Q: What surface does this nanobody cover on its target, a bacterial SDR family oxidoreductase?

Target: MKSGRGRGFFQANVADELAVADMVAAIDAELGLIDLLVTNAAVSMQAGHSTLDLDDFRRIMATNVEGTLIPIMAVKDGMVSRGFGGIVCVASVAGLRPRPLGITYSTSKAAVVALARNFAAALGPEVRVNCVAPGLIETDMIAGLDPDVQDAMRDEAFVKRLGQPEDIAEAIVFLLSDKASFVSGQTFVADGGRITLP

Starting nanobody: EVQLVESGGGVVQPGGSLRLSCVASRIFSDFDWMAWYRQTPGNQRDWLATISDLGSTAYADSVKGRFTVSRDNAKNTVYLQMNSLRPEDTALYYCRDLESDYWGQGTLVTVSS

Here is the predicted structure of the unmutated complex.
């Protein structure tokens, strides 16, 4: 009996409903049914009120919002029927506070938060749905900046360091695990305390 | 993509002041870290000052006390106030979005007697 198999790679545009359906069917056939989903579809582009472009808005909403919605649509009914599932959507603090130059991107990320919250309500008790909003993650580009710049970046977080990819991965694993069984519909800000919200 | 446009450069006498502006029309970062650099001919770009969207700042020792970075978030404009200018401040001045690594075209400052 084979469970907990290795990894597979299945390519699909997450904003393409038919491609995602085909991908899920291929995963089901090769690896088994999907119990846990992480969505991380994102295109990052921000513009202020004077540089708004409707085509950019449509593209950002399709990638970030529909690209979150469509994978959930493809797996949710199976999760509910089996009585178990977990979903984590990668959001942003840009969707949780006003950003004058982030109208399009921040609107899309607010929609991701709303999707997660509404699905948590609709798919409970069988499926829990939460968001993670990551903080500033160390990259090779940031590591190449002047030391005083890096110190200023670290000092903005209460924990006084940049995040690592592992910090976000651990938050996601926690939210998907049974240890988070009483957590649903919430956005988990993992930024070391840089942005606190009421 | 990102458009960063610097302005306010010009010719000034030693001891004078200038204020540079950097207007950003698109930003590819959630954390919005902006910086000023300058470059003399044949040399690397030198970091001068940094400001975040929360107002945190840092300065290179060479300009500390003379230059002040500020921002107007409503206009997405970053400023560099340069006081007590010296001939060695003559350079092409750039703004940079630190998270996306986009640069402006630069504005020339000449300090000459």

A: It covers the target's loop around Gln46, a basic patch of Arg97, Arg99 and Arg194, and a helical face from Asp148 to Glu156. All structures and binding effects here are computed, not measured. Numbering is sequential along each chain, without an antibody scheme.

Q: What does Asp30Tyr/Asp101Leu do to the nanobody? Asp30 in CDR1 hydrogen-bonds to the target's Ser92 and lies against Tyr105, while Asp101 in CDR3 touches its Met141.

A: The design ranks lower than the start. Leu101 still meets the target's Met141, but Tyr30 loses the Ser92 bond, perhaps because a ring fits that polar site poorly.

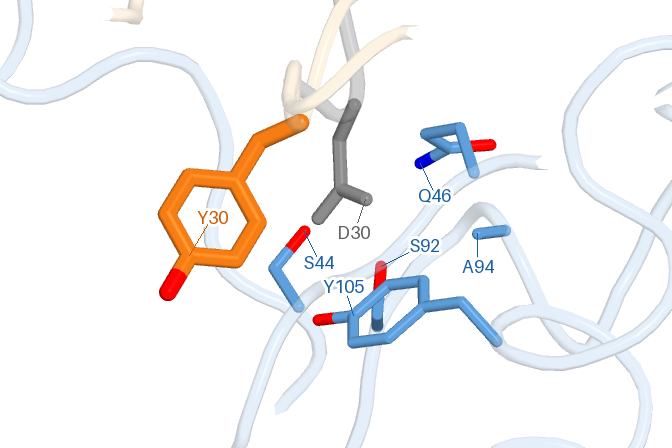
Asp30Tyr near the target's Ser92 and Tyr105, with the old side chain gray, the new one orange and target residues blue. The close-ups each come from a single predicted structure, whose polar contacts are dashed; some don't hold up in repeat predictions, and the text doesn't count them.

Q: And Phe28Leu/Ser29Trp/Leu54Arg? Phe28 rests on the target's Ser44 and Met45, Ser29 grazes its Gln46, and Leu54 in CDR2 lies against its Glu156, Arg194 and Ile195.

A: The predicted effect is strongly negative. Neither Leu28 nor Trp29 holds a contact. Arg54 bonds to the backbone of the target's Arg194 but leaves Ile195, and its charge may suit this basic patch poorly.

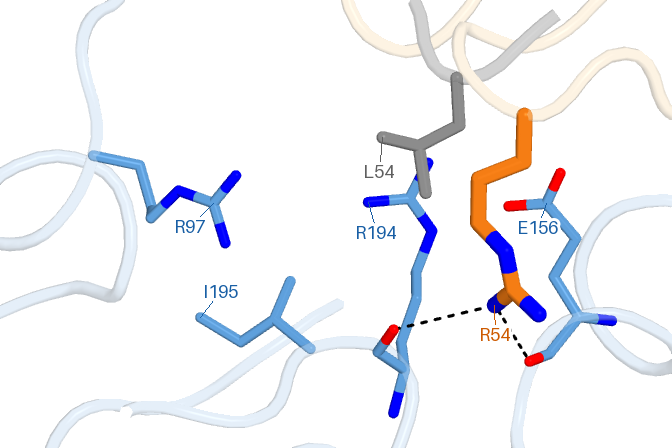
Leu54Arg beside the target's Glu156, Arg194 and Ile195.

Q: In Thr50His/Leu98Gln, Thr50 starts against the target's Val149, and Leu98 against its Leu145 and Met153. What happens?

A: Binding is predicted to weaken greatly. His50 reaches the target's Met153, while Gln98 loses it. Polar groups on this greasy surface probably shed water without compensation, though either change could be responsible.

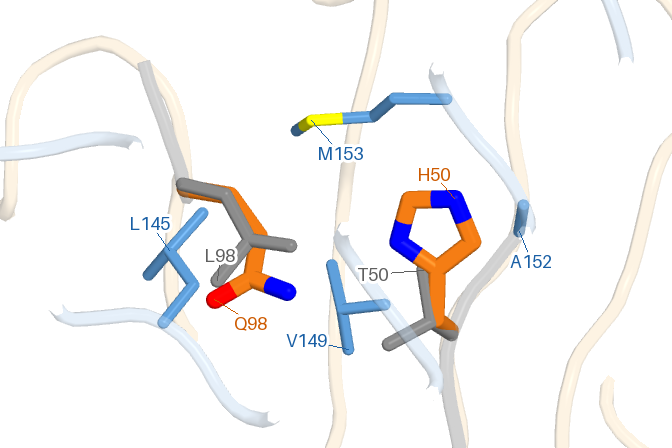
Leu98Gln and Thr50His by the target's Leu145, Val149 and Met153.

Q: What about Phe31Ile/Leu98Tyr? Phe31 covers the target's Gly135, Leu136 and Arg194, and Leu98 its Leu145 and Met153.

A: The calculation disfavors it. Ile31 keeps only the target's Leu136, while Tyr98 adds Met141 and Val149. That wider reach may not repay the lost packing, or tyrosine may itself fit poorly.

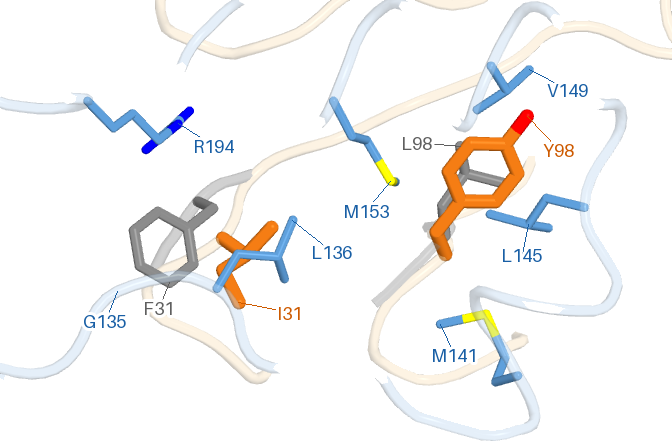
Leu98Tyr and Phe31Ile among the target's Leu136, Met141, Met153 and Arg194.

Q: How does Asp30Glu/Ser56Thr fare? Asp30 bonds to the target's Ser92, and the nanobody's Ser56 to the target's Glu156.

A: It ranks higher and becomes the running best. Glu30 keeps the target's Ser92 and adds a hydrogen bond to Tyr105, plausibly through its longer reach. Thr56 preserves the hydroxyl bond to Glu156. Their contributions are not separated.

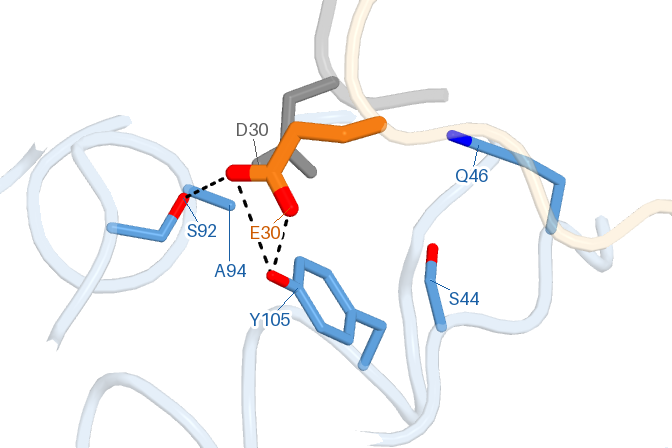
Asp30Glu with the target's Ser92 and Tyr105.

Q: On that background, what of Phe28Pro/Glu99Ile? Phe28 now contacts the target's Val43, Ser44 and Met45, while the nanobody's Glu99 skims the target's Leu136.

A: The predicted effect is positive, and both changes carry forward. Pro28 only brushes the target's Ser44 and Met45, and Ile99 its Leu136, Met141, Ile142 and Met153. Proline may stiffen CDR1, and isoleucine removes a charge from nonpolar surroundings.

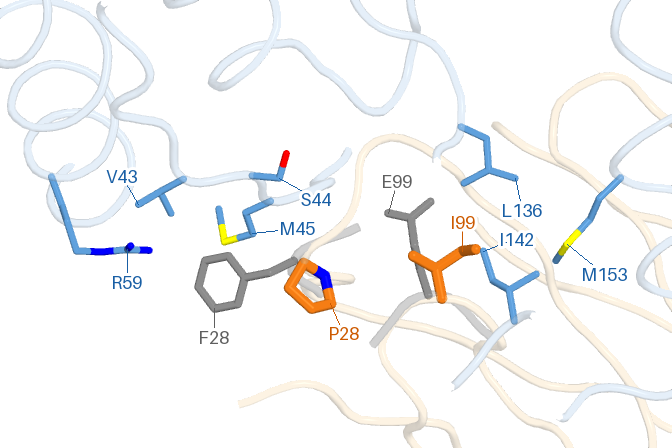
Phe28Pro and Glu99Ile near the target's Met45, Leu136 and Ile142.

Q: And Ile27Gln/Trp33Gln? Ile27 pairs its backbone with the target's Gln46, and Trp33 spans its Ala152, Met153 and Glu156.

A: This ranks below the running best. Gln27 keeps the backbone bond, but Gln33 retains only the target's Met153. Losing the broad ring against the helix is the likelier cost.

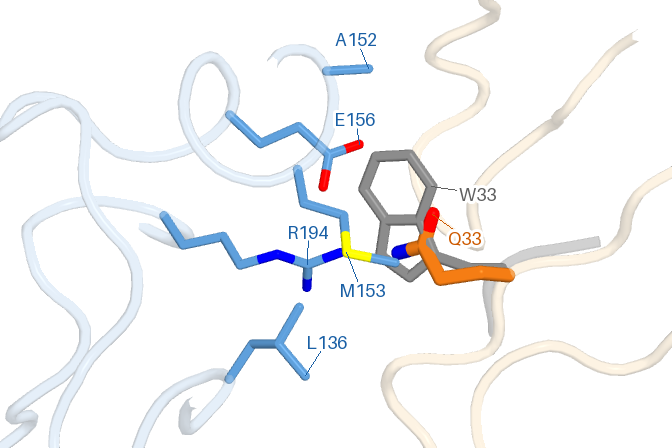
Trp33Gln by the target's Ala152, Met153 and Glu156.

Q: What follows from Ser29Gly/Phe31Gly? Ser29 has a backbone bond to the target's Gln46, and Phe31 covers its Gly135, Leu136 and Arg194.

A: The ranking hardly moves, so the running best stays. Gly31 gives up that packing, but Gly29 bonds to the target's Ser44, and the nanobody's Glu30 and Asp32 form salt bridges with the target's Arg99. A rearranged loop seems to compensate.

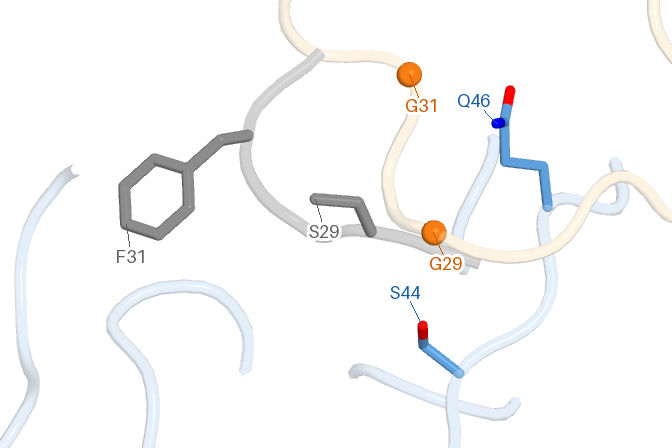
Phe31Gly and Ser29Gly near the target's Ser44 and Gln46, with the old binder laid onto the new pose.

Q: In Tyr59Glu/Ile99Met, Tyr59 only grazes the target's Asp148, and Ile99 its patch around Leu136. What is the result?

A: The predicted effect is neutral. Glu59 stays peripheral. Met99 settles against the target's Leu136 and Ile142, but the nanobody's Leu98 loses Met153, possibly an even trade.

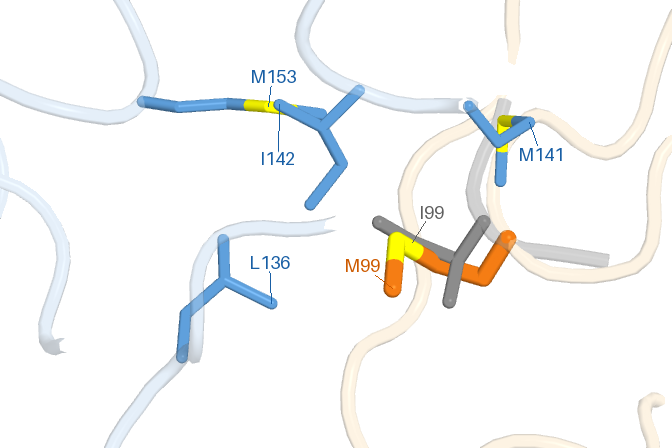
Ile99Met among the target's Leu136, Met141, Ile142 and Met153.

Q: And Ser29Thr/Tyr59Val, where Ser29 bonds to the target's Gln46 and Tyr59 skims its Asp148?

A: It ranks about level. Thr29 keeps the bond, which uses the backbone, and Val59 has no lasting contact. Neither original side chain appears essential.

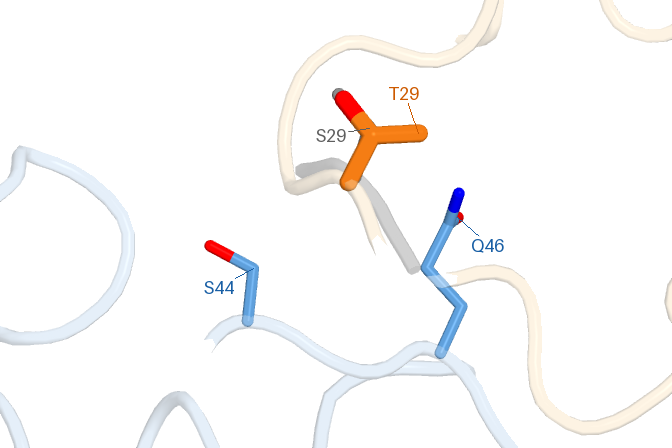
Ser29Thr beside the target's Ser44 and Gln46.

Q: What about Thr57Ile/Ile99Leu? Thr57 has no regular partner, and Ile99 lightly meets the target's Leu136 and Ile142.

A: Predicted binding is essentially unchanged. Ile57 stays out of contact, and Leu99 leans on the target's Ile142. Similar nonpolar side chains seem interchangeable there.

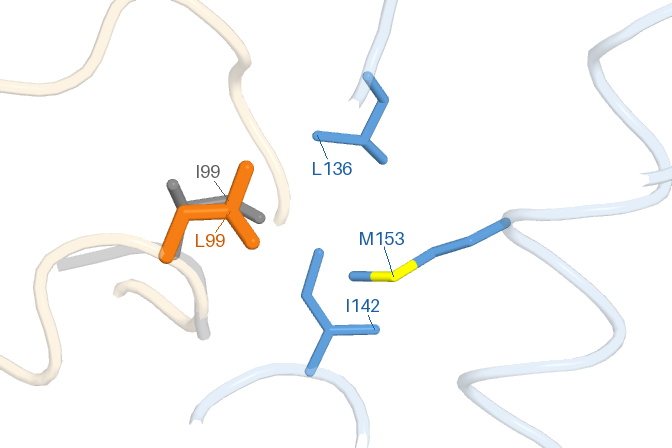
Ile99Leu near the target's Leu136, Ile142 and Met153.

Q: How about Phe31His/Ser52Thr/Ser100Lys? Phe31 lies on the target's Leu136 and Arg194, Ser52 hydrogen-bonds to its Glu156, and Ser100 holds no contact.

A: It is heavily disfavored by the calculation. The nanobody cannot be placed reliably, so contacts cannot explain the result or single out a change.

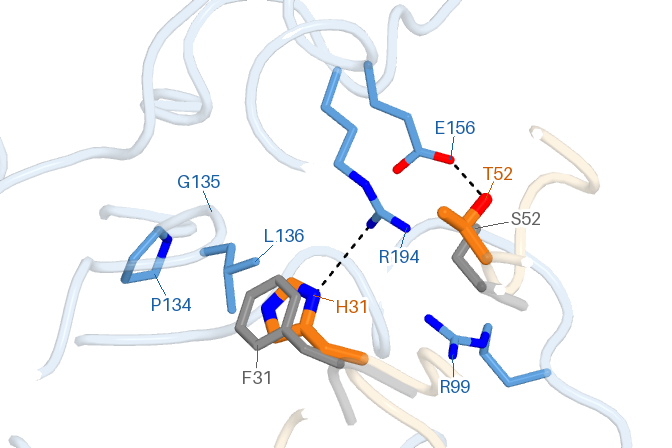
Phe31His and Ser52Thr with the target's Leu136, Glu156 and Arg194.

Q: And Leu54Tyr/Ala58Pro/Asp101Leu? Leu54 contacts the target's Glu156, Arg194 and Ile195, Ala58 brushes its Asp148 and Ala152, and Asp101 touches its Met141.

A: This is predicted to weaken binding. Pro58 meets the target's Ala152 and Leu101 keeps Met141, but Tyr54 loses Ile195, and the nanobody's Glu30 loses the target's Ser92. The bulkier ring may shift the fit, although Asp101Leu has now accompanied a decline twice.

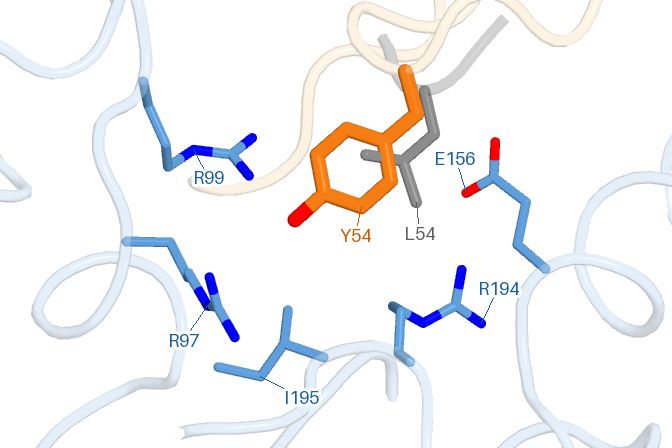
Leu54Tyr beside the target's Glu156, Arg194 and Ile195.

Q: What does Asp32Thr/Ala58Ser do? Asp32 rests on the target's Gln46, and Ala58 skims its Asp148 and Ala152.

A: The calculation shows no real preference. Thr32 gains a hydrogen bond to the target's Gln46, and Ser58 stays marginal. An exposed bond may simply replace one to water.

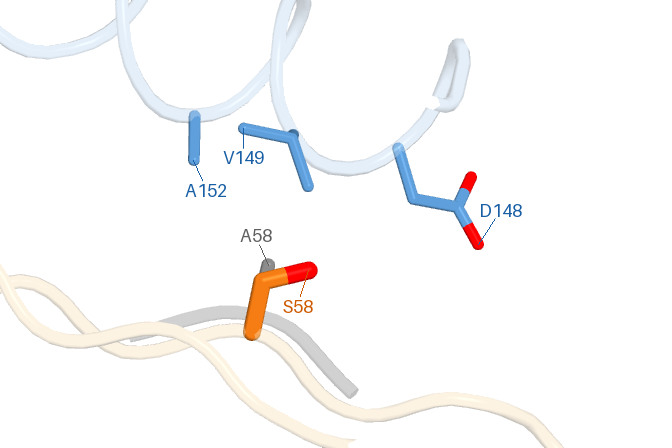
Ala58Ser by the target's Asp148, Val149 and Ala152.

Q: And Asp32Ser/Ala58Val/Ile99Leu, starting from Asp32 on the target's Gln46, Ala58 near its Asp148 and Ile99 near its Ile142?

A: The ranking is about the same. Ser32 grazes the target's Gln46, Val58 meets Asp148, and Leu99 contacts Leu136 and Ile142. The nanobody's Leu98 loses the target's Met153, perhaps offsetting those gains.

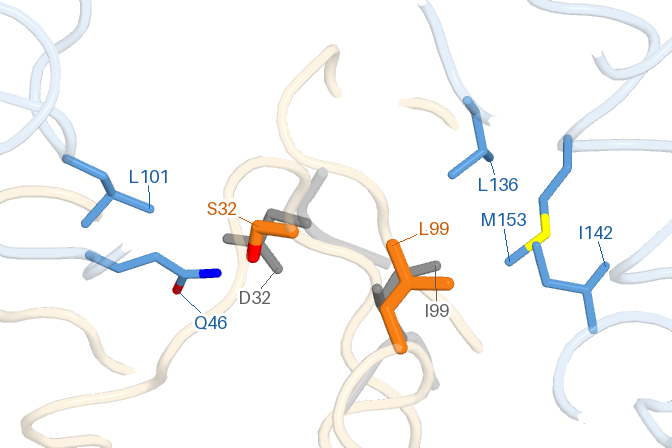
Ile99Leu and Asp32Ser with the target's Gln46, Leu136 and Ile142.

Q: What of Phe31Glu/Trp33Ala? Phe31 covers the target's Gly135, Leu136 and Arg194, and Trp33 its Ala152, Met153 and Glu156.

A: The design ranks far lower. Glu31 forms a salt bridge with the target's Arg194, but Ala33 holds nothing. Since glycine was tolerated at 31 in a rearranged loop, losing tryptophan is the stronger suspect.

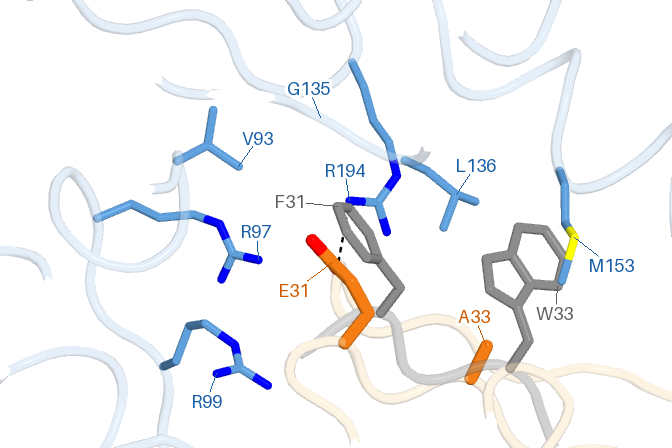
Phe31Glu and Trp33Ala near the target's Leu136, Met153 and Arg194.

Q: How does Arg26His/Asp32Ser/Leu54Asp compare? Arg26 touches the target's Met45 and forms a salt bridge with its Asp56, Asp32 meets its Gln46, and Leu54 its Glu156, Arg194 and Ile195.

A: There is little predicted difference. His26 hydrogen-bonds to the target's Asp56, and Ser32 brushes Gln46. Asp54 pairs with the target's Arg194 but sits near Glu156, so attraction may just balance repulsion and lost packing.

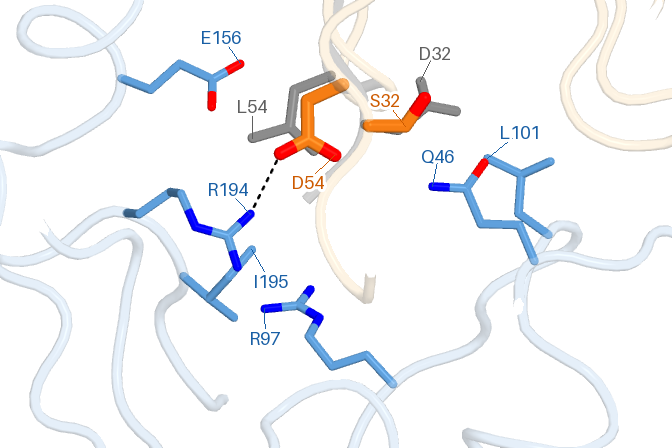
Leu54Asp and Asp32Ser with the target's Gln46, Glu156 and Arg194.

Q: And Asp32Ser/Thr57Gln/Tyr59Arg? Asp32 lies on the target's Gln46, Thr57 has no partner, and Tyr59 grazes the target's Asp148.

A: This is predicted to strengthen binding and becomes the running best. Ser32 hydrogen-bonds to the target's Gln46, as do Ser29 and the Phe31 backbone. Gln57 skims the target's Ala152, and the new Arg59 holds no contact. The polar network may help, but Asp32Ser also appeared in neutral designs, so the gain belongs to the combination.

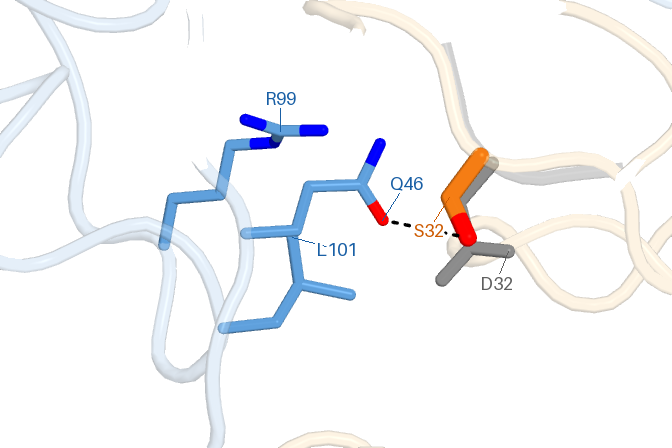
Asp32Ser near the target's Gln46, Arg99 and Leu101.

Q: Which design is best overall?

A: That last one, Phe28Pro/Asp30Glu/Asp32Ser/Ser56Thr/Thr57Gln/Tyr59Arg/Glu99Ile. It ranks far above the start, with a confidently predicted interface.

Final nanobody: EVQLVESGGGVVQPGGSLRLSCVASRIPSEFSWMAWYRQTPGNQRDWLATISDLGTQARADSVKGRFTVSRDNAKNTVYLQMNSLRPEDTALYYCRDLISDYWGQGTLVTVSS

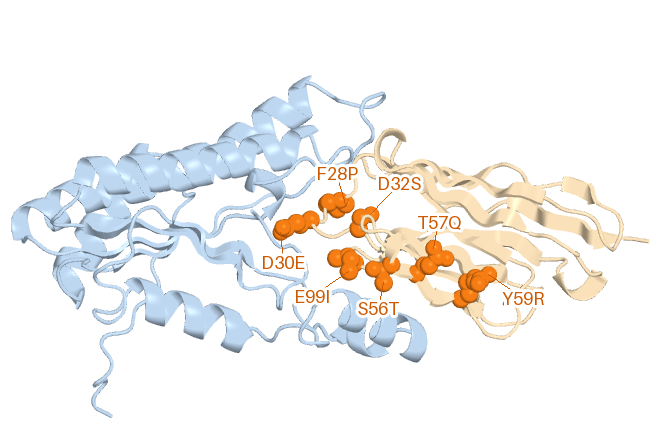
The final complex, with the target pale blue, the binder pale orange and side chains differing from the start as orange spheres.

Q: What does this target want from a binder?

A: The predictions favor nonpolar cover on the target's helical face, from the nanobody's Trp33, Trp47 and Leu98, with a nonpolar side chain at 99. They favor Glu30 reaching the target's Ser92 and Tyr105, hydroxyls at 52 and 56 for its Glu156, Asp53 for its Arg99 and Arg194, and CDR1 hydrogen bonds, including from Ser32, to its Gln46. The nanobody's Phe31 and Leu54 pack well but have tolerated alternatives, and positions 57 to 59 accept variety.

Designs are disfavored when they shrink Trp33, put polar groups at 98, place bulky residues at 30 or 54, or carry Asp101Leu. Those changes always came with others, so each warning is an inference.